# Substitutions in a minibinder directed at a DUF968 domain-containing protein

The target was a DUF968 domain-containing protein from Sphingomonadaceae.

Target sequence: MRVDTRPRIRNAGRPAEKSAPAFLQWVRSRRCILEKTGACSGKVRACHVDYAGDKGMGTKVSDRHSFPACDGHHDEQHRIGWRTFEAKYRIICLDLAAQFWRAWPGRLAWERKHD

Starting minibinder sequence: MEEEEEFIFTYASREAAREGIKGLARYAKKSISEEEIDDAASLLWVYVNQSGSTEEAYNNAVRILEEVVGDREIARRFARRYLEAWIREQQ

A model of the two together, with the target as the first chain:
């Protein structure tokens, strides 16, 4: 069997880097974005904004599109869906995730490595 | 100038942080790009929202605003305003 040693052209079939596990770990250490409601339960998790992904491809959403929410609010979002969740709390989760990404201390180092 | 100063950081929402940074840059006569506004506003809102104490929140706000205005006393003054709004909105 022959091993292909040719250098691969990055844009030919390779997706942009979507993995940022250090960001997710940092997000899990934050407070729930709905903490002031007083209805939080469980631990804080990194919640991916599902509607930020590529349409029709079934690809995973980039880790950068994540925000901190407790188990209770995370479960609520899945139960009532994004449109209802965002309307109920008067938030835009994709914008919220972008704010946490910009605020992450590791962001610039990550971007130098992957961009 | 003093009239526009009155409205800088009246509120502490995510949207208000962005408008506050724009207003503060204008007040300090600093040229600031939309990307720089977004970065500073995100830092301000997130680190204050996520602080474990009022002292931590204030120190974070001062550091962030000082990068915008280049003057620590101005940064301290407007950090107090933002924090006062943030405290009111916790109630």
């Amino acid at each position: 069997m022959r091993v292909d040693t040719r250098p691969r052209i990055r844009n030919a079939g390779r997706p942009a880097e979507k993995s940022a596990p250090a960001f997710l770990q940092w997000v899990r250490s934050r407070r729930c974005i709905l903490e002031k409601t007083g209805a939080c339960s469980g631990k804080v998790r990194a919640c991916h904004v599902d509607y930020a992904g590529d349409k029709g491809m079934g690809t995973k959403v980039s880790d950068r599109h994540s925000f901190p929410a407790c188990d209770g609010h995370h479960d609520e979002q899945h139960r009532i869906g994004w449109r209802t969740f965002e309307a109920k709390y008067r938030i835009i989760c994709l914008d919220l995730a972008a704010q946490f990404w910009r605020a992450w201390p590791g962001r610039l180092a990550w971007e130098r490595k992957h961009d | 100038m003093e009239e526009e100063e009155e409205f800088i950081f009246t509120y502490a929402s995510r949207e208000a942080a962005r408008e506050g940074i724009k207003g503060l840059a204008r007040y300090a006569k600093k040229s600031i790009s939309e990307e720089e506004i977004d970065d500073a506003a995100s830092l301000l809102w997130v680190y204050v929202n996520q602080s474990g104490s009022t002292e931590e929140a204030y120190n974070n706000a001062v550091r962030i605003l000082e990068e915008v205005v280049g003057d620590r006393e101005i940064a301290r003054r407007f950090a107090r305003r933002y924090l006062e709004a943030w405290i009111r909105e916790q109630q």

All structures and effects on binding were computed with a structure prediction model, and none was measured.

## 1. R14K/S42A/G52R

R14K/S42A/G52R was predicted to bind better than the starting sequence and became the working design. In binder helix 1, K14 kept the arginine's contact with target Q99 and added a salt bridge to target D95. In helix 2, A42 lay against target Q99 and R102, as serine had. Loop residue R52 rested against target R31 despite their like charges, where glycine had only grazed it, and the backbone of binder S51 gained a hydrogen bond to R31. The new polar contacts may have helped, but no substitution was tested alone.

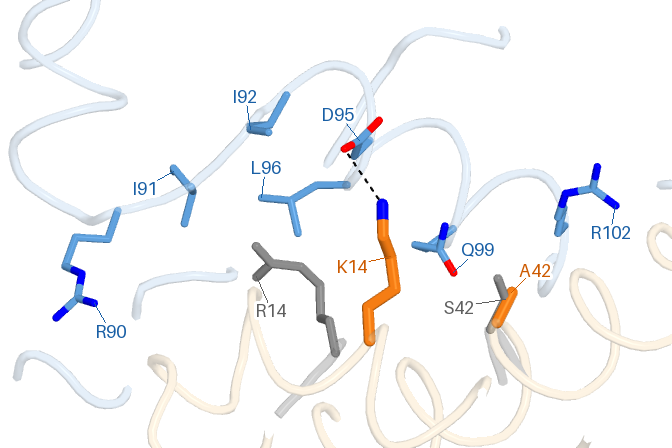
S42A and R14K with target D95, L96, Q99 and R102, showing old side chains in gray, new ones in orange and target residues in blue. These views use one predicted model apiece and draw its polar contacts as dashes; the text goes by what most predictions agree on, which may be fewer bonds.

## 2. I8A/D38E/W45F

I8A/D38E/W45F came out ahead in the prediction and was carried forward. In helix 2, W45 had lain against target L96 and F100, whereas the smaller phenylalanine met L96 and Q99. E38 preserved the aspartate's contact with target R102, and loop residue A8 gave up most of the isoleucine's contact with target R90. A compact ring may have fitted better beside target L96, although the contacts offered no clear explanation for the gain.

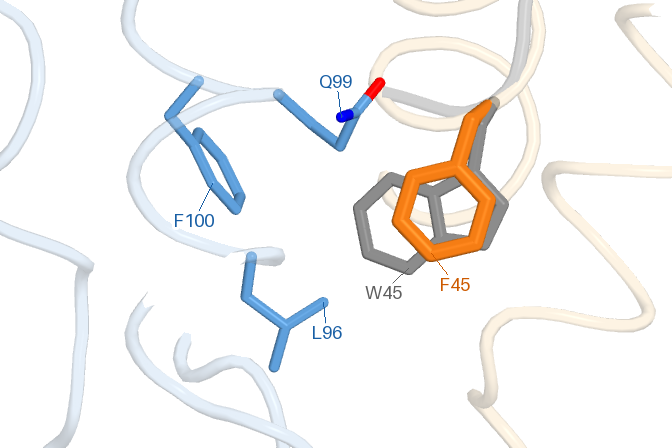
W45F beside target L96, Q99 and F100.

## 3. D39A/L43R/F45L/Q50T

D39A/L43R/F45L/Q50T ranked far lower than the working design and was discarded. The model could not place this variant reliably, leaving only the earlier helix 2 contacts to interpret. D39 had formed salt bridges with target R102 and R107, which alanine cannot make. L43 had covered target A103, F45 had met target L96 and Q99, and Q50 had hydrogen-bonded with target R31. Removing an acid and adding an arginine near the target's arginines was plausibly costly, as was shortening residue 50.

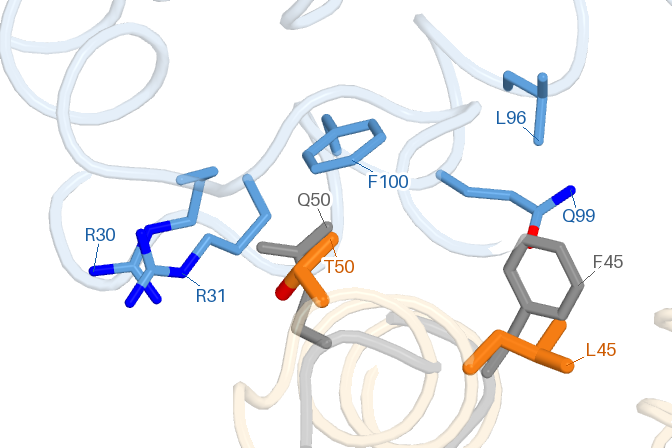
Q50T and F45L with target R30, R31, L96, Q99 and F100.

## 4. Y11L/E35Y/V46L

With Y11L/E35Y/V46L, the design was expected to be a much weaker binder and was dropped. No dependable complex emerged. In the working design, Y11 of helix 1 lay against target I92 and D95, while in helix 2 E35 paired with target R102 and V46 sat among target Q99, F100 and A103. Loss of the ring, loss of the charge or crowding by the longer L46 could each have contributed.

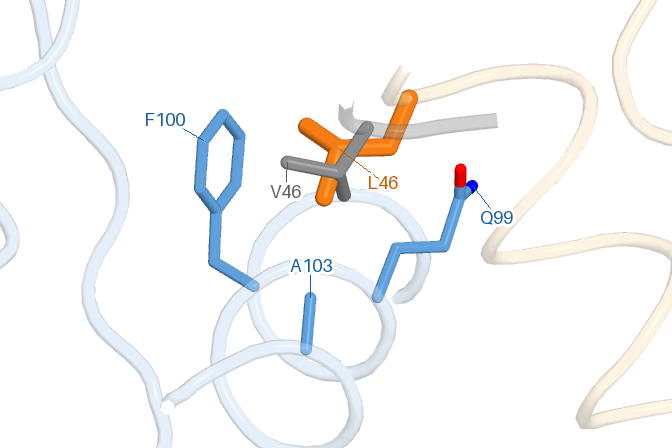
V46L among target Q99, F100 and A103.

## 5. F7N/F9Y/Y47E/A85I

F7N/F9Y/Y47E/A85I was more likely to bind, by the model, and became the working design. In the binder's N-terminal loop, F7 had made no lasting contact, but N7 hydrogen-bonded to the backbone of target Y89. F9 had only brushed target I91 and L96, whereas Y9 settled against the hydrophobic target residues I33, L96 and F100. Residue 47 in helix 2 stayed peripheral, and residue 85 in helix 4 remained off the interface. Better anchoring of the loop was the likeliest explanation, though the substitutions were not separated.

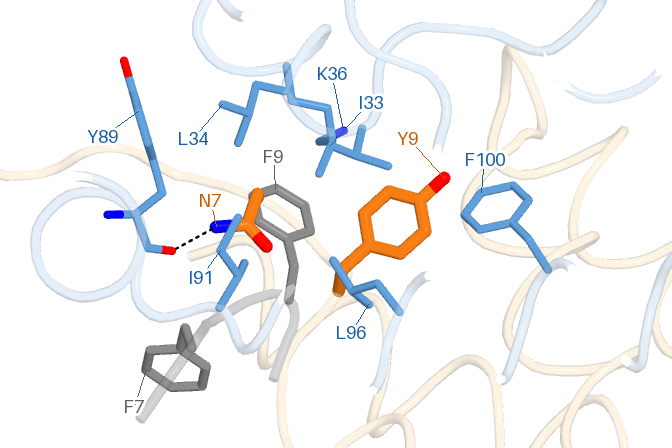
F9Y and F7N with target I33, Y89, I91, L96 and F100.

## 6. E6L/E35P/V46A

E6L/E35P/V46A fell far behind in the prediction and was not kept. Its position on the target was uncertain. Loop residue E6 had only skimmed target K36 and T37, so the helix 2 substitutions seemed more consequential. Proline removed the acid that paired with target R102 and may have disturbed the helix, while alanine offered less surface than valine to target Q99, F100 and A103.

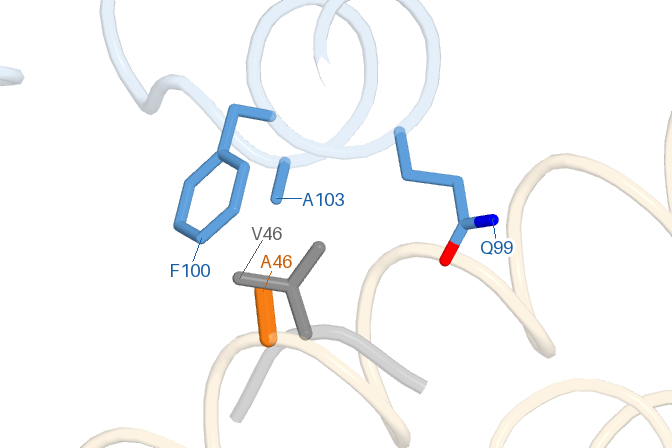
V46A with target Q99, F100 and A103.

## 7. E2S/E5H/R18L

E2S/E5H/R18L ranked about level with the working design, which was retained. Binder residues 2, in the N-terminal loop, and 18, in helix 1, had no persistent target contact before or after. H5 lost the glutamate's contacts with target K88 and Y89, suggesting that these contributed little.

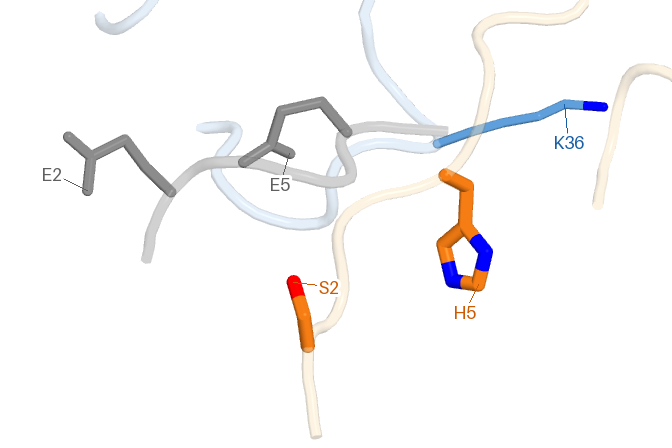
E5H and E2S with target K36, the old binder overlaid on the new pose.

## 8. E2R/Y9E/A42G/Q50V

E2R/Y9E/A42G/Q50V was predicted to bind far worse and was rejected. The model found no convincing arrangement of the two chains. Y9E put a charge in place of the ring that had covered target I33, L96 and F100. Valine could not reproduce the side-chain hydrogen bond from Q50 to the backbone of target R31, and glycine at 42 may have loosened helix 2 opposite target Q99 and R102. Binder E2 had been outside the interface.

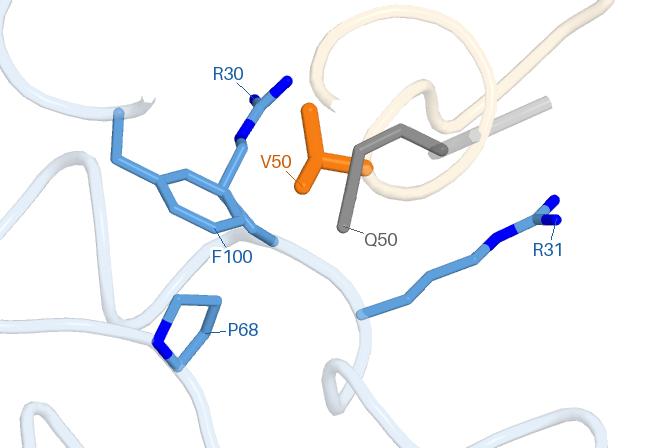
Q50V with target R30, R31, P68 and F100.

## 9. N7D/L43A/R52I

N7D/L43A/R52I ranked lower and was set aside. D7 lost the hydrogen bond to the backbone of target Y89, possibly because aspartate lacks the amide donor of asparagine. A43 scarcely reached target A103, which leucine had covered. I52 stayed against target R31 without the like-charge pairing, and binder E47 gained a salt bridge to target R30, but these changes apparently did not offset the losses.

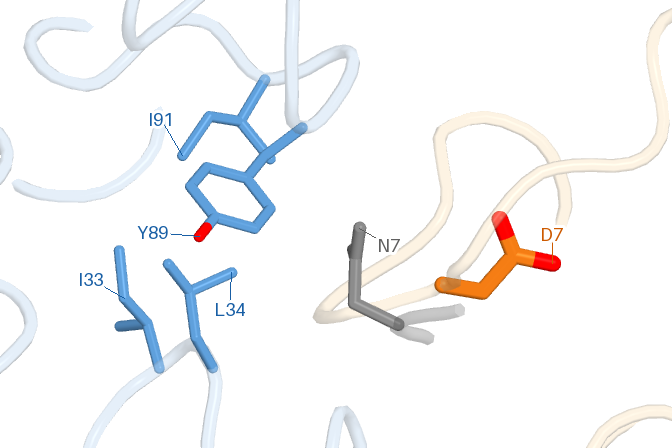
N7D with target I33, L34, Y89 and I91.

## 10. E2Y/N7L/Q90E

The model judged E2Y/N7L/Q90E far less likely to bind, and the working design stood. The binder shifted, L7 only grazed target R90 where asparagine had bonded to target Y89, and binder Y9 left target I33, L96 and F100. Residue 2 still made no stable contact. E90 in helix 4 turned a faint contact with target K36 into a salt bridge, and binder T10 hydrogen-bonded to the backbone of target R90. Neither appeared to replace the original loop anchors.

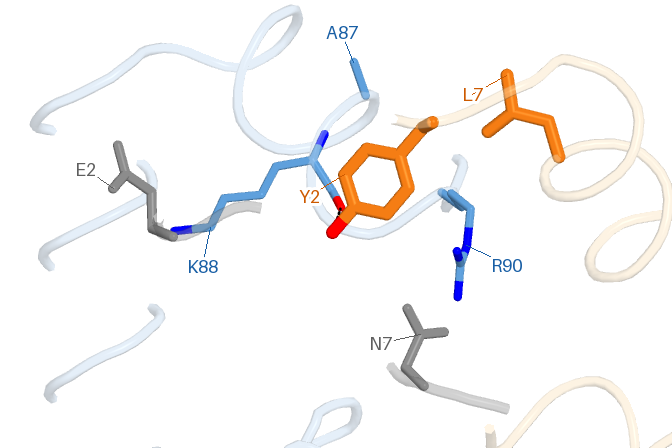
N7L and E2Y with target A87, K88 and R90, the old binder overlaid on the new pose.

## 11. E5F/K14H/E47V

E5F/K14H/E47V was expected to be a weaker binder and was not adopted. H14 hydrogen-bonded to target Q99 but lacked the lysine's salt bridge to target D95, consistent with a shorter, mostly neutral side chain. F5 lost contact with target K88 and Y89, and V47 lost the glutamate's slight contact with target W26 and R30. Binder Y9, although unchanged, again left its hydrophobic patch, so the decline could not be assigned to the salt bridge alone.

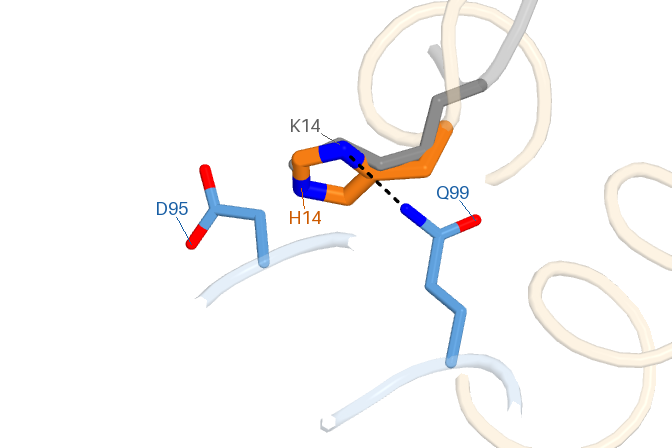
K14H beside target D95 and Q99.

## 12. E5R/N7F/E47Y/R52G

E5R/N7F/E47Y/R52G came out far behind in the prediction and was discarded. The binder moved on the target, residues 5 and 7 lost their contacts around target Y89, and Y9 disengaged from target I33, L96 and F100. G52 kept only a trace of the contact with target R31, although Y47 gained a hydrogen bond to the backbone of target A103. As in step 10, release of the N-terminal loop may have outweighed a new bond elsewhere.

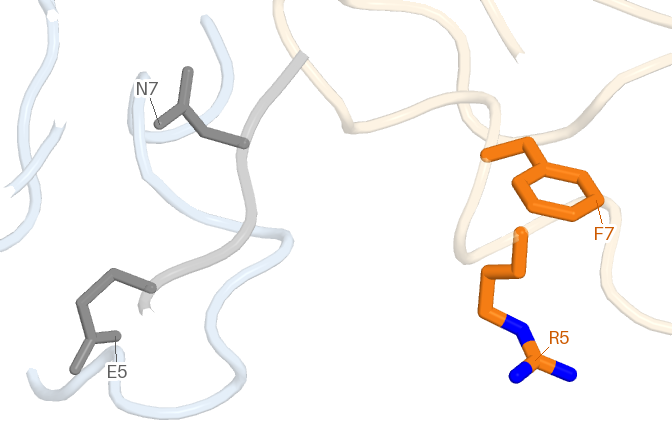
N7F and E5R, the old binder overlaid on the new pose, with no target residue near enough to draw.

## 13. E2S/E6P/L24I

Predicted binding was essentially unchanged by E2S/E6P/L24I, which was not carried forward. P6 brushed target K36 and T37 just as glutamate had, and neither binder residue 2 nor residue 24 in helix 1 engaged the target in either design. These peripheral positions seemed tolerant, even of a proline in the loop.

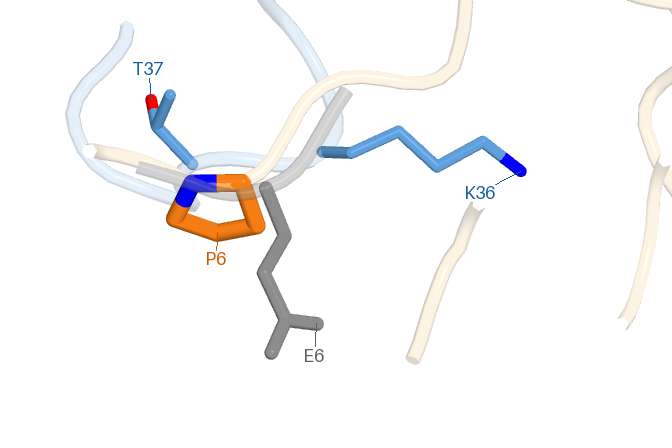
E6P beside target K36 and T37.

## 14. E3W/E38Q/A42D/L43F

E3W/E38Q/A42D/L43F ranked much lower and was dropped. No reliable binding geometry was obtained. A42 had sat against target Q99 and R102, where an aspartate may have been too large or too costly to bury, and phenylalanine at 43 may have crowded target A103. E38Q also removed a negative charge beside target R102, whereas loop residue E3 had made no lasting contact.

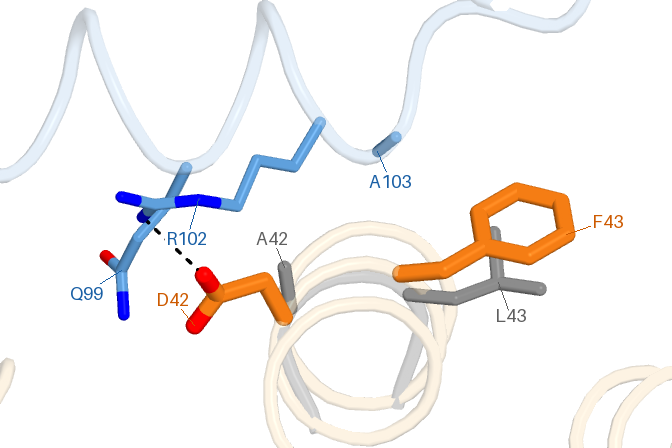
A42D and L43F with target Q99, R102 and A103.

## 15. E5N/A42Y/V46D/Q50R

A far weaker binder was predicted for E5N/A42Y/V46D/Q50R, so it was rejected. The model could not settle on a complex. Tyrosine added bulk at the small site facing target Q99 and R102, aspartate introduced a charge opposite target F100 and A103, and arginine replaced a glutamine that had lain against target R30 and R31. Any of these could have disrupted the helix 2 face. Given step 7, E5N probably mattered less.

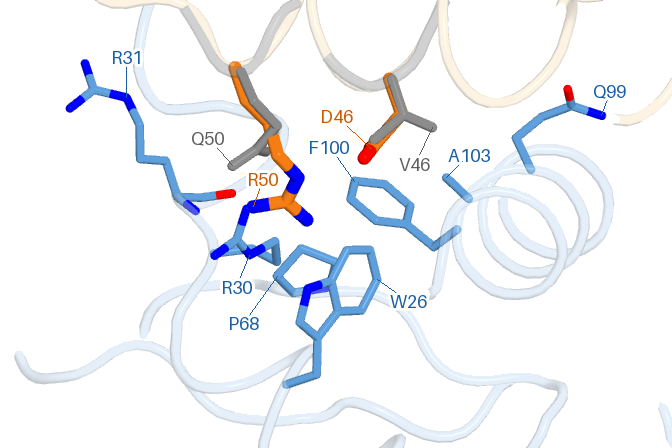
Q50R and V46D with target R30, R31, Q99, F100 and A103, the variant overlaid on the earlier design's pose.

## 16. E5H/E38R/R80S

E5H/E38R/R80S came out roughly even in the prediction, leaving the working design in place. H5 lay against target K36 instead of K88 and Y89, and residue 80 in helix 4 stayed off the interface. R38 maintained contact with target R102 despite the like charge, which suggested that position 38 did not require an acid.

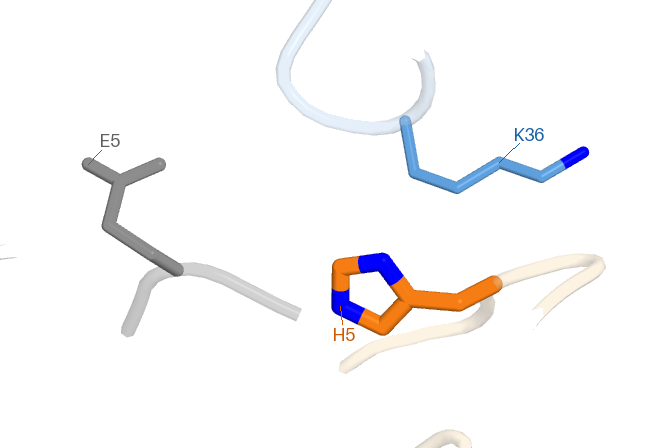
E5H with target K36, the old binder overlaid on the new pose.

## 17. E38Y/F45L/V46E

E38Y/F45L/V46E was much less likely to bind, by the model, and was not kept. Its placement was too uncertain to assign contacts. Glutamate at 46 would bring a charge into the largely nonpolar site at target F100 and A103, and leucine at 45 removed the ring that had met target L96 and Q99. These seemed likelier causes than E38Y beside target R102, since position 38 had accepted arginine.

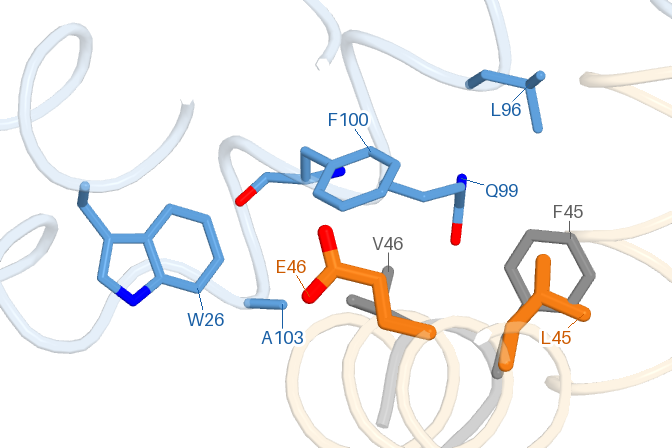
V46E and F45L with target W26, L96, Q99, F100 and A103, the variant overlaid on the earlier design's pose.

## Final design and predicted preferences of the target

The working design from step 5 was the best overall. It carried F7N/I8A/F9Y/R14K/D38E/S42A/W45F/Y47E/G52R/A85I, was predicted to bind far better than the start and had a confidently modelled interface.

Final sequence: MEEEEENAYTYASKEAAREGIKGLARYAKKSISEEEIEDAAALLFVEVNQSRSTEEAYNNAVRILEEVVGDREIARRFARRYLEIWIREQQ

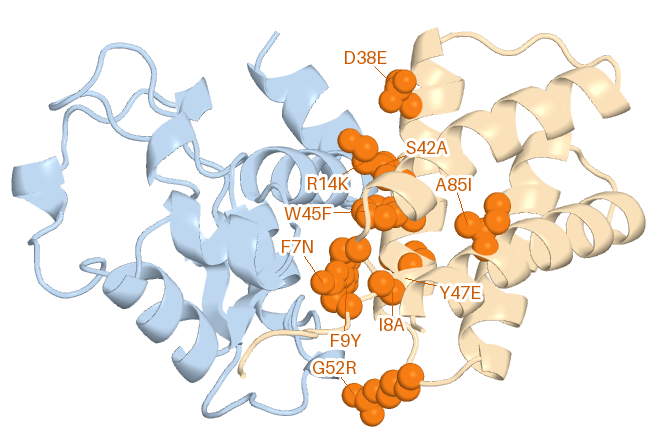
The final complex, with the target in pale blue, the binder in pale orange and side chains that differ from the start as orange spheres.

Because substitutions were always made in groups, preferences at single positions remained inferences. The predictions favored a closely fitted, mostly nonpolar face on binder helix 2 against target L96, Q99, F100 and A103, with a small alanine at 42, leucine at 43, an aromatic ring at 45 and valine at 46. Flanking it were acids at 35 and 39 for target R102, the latter also reaching R107, and glutamine at 50 to hydrogen-bond with target R31, which binder R52 also contacted. Outside that helix, the model favored lysine at 14 for target D95, asparagine at 7 for the backbone of target Y89 and tyrosine at 9 for target I33, L96 and F100.

Binder positions 2, 5, 6 and 38 tolerated some variation. By contrast, every variant that replaced V46, Q50, A42 or F45, or removed the acid at 35 or 39, ranked far lower. The predictions thus favored avoiding added charge or bulk at the center of helix 2, and keeping the loop anchors at 7 and 9 over trading them for new polar contacts at the rim.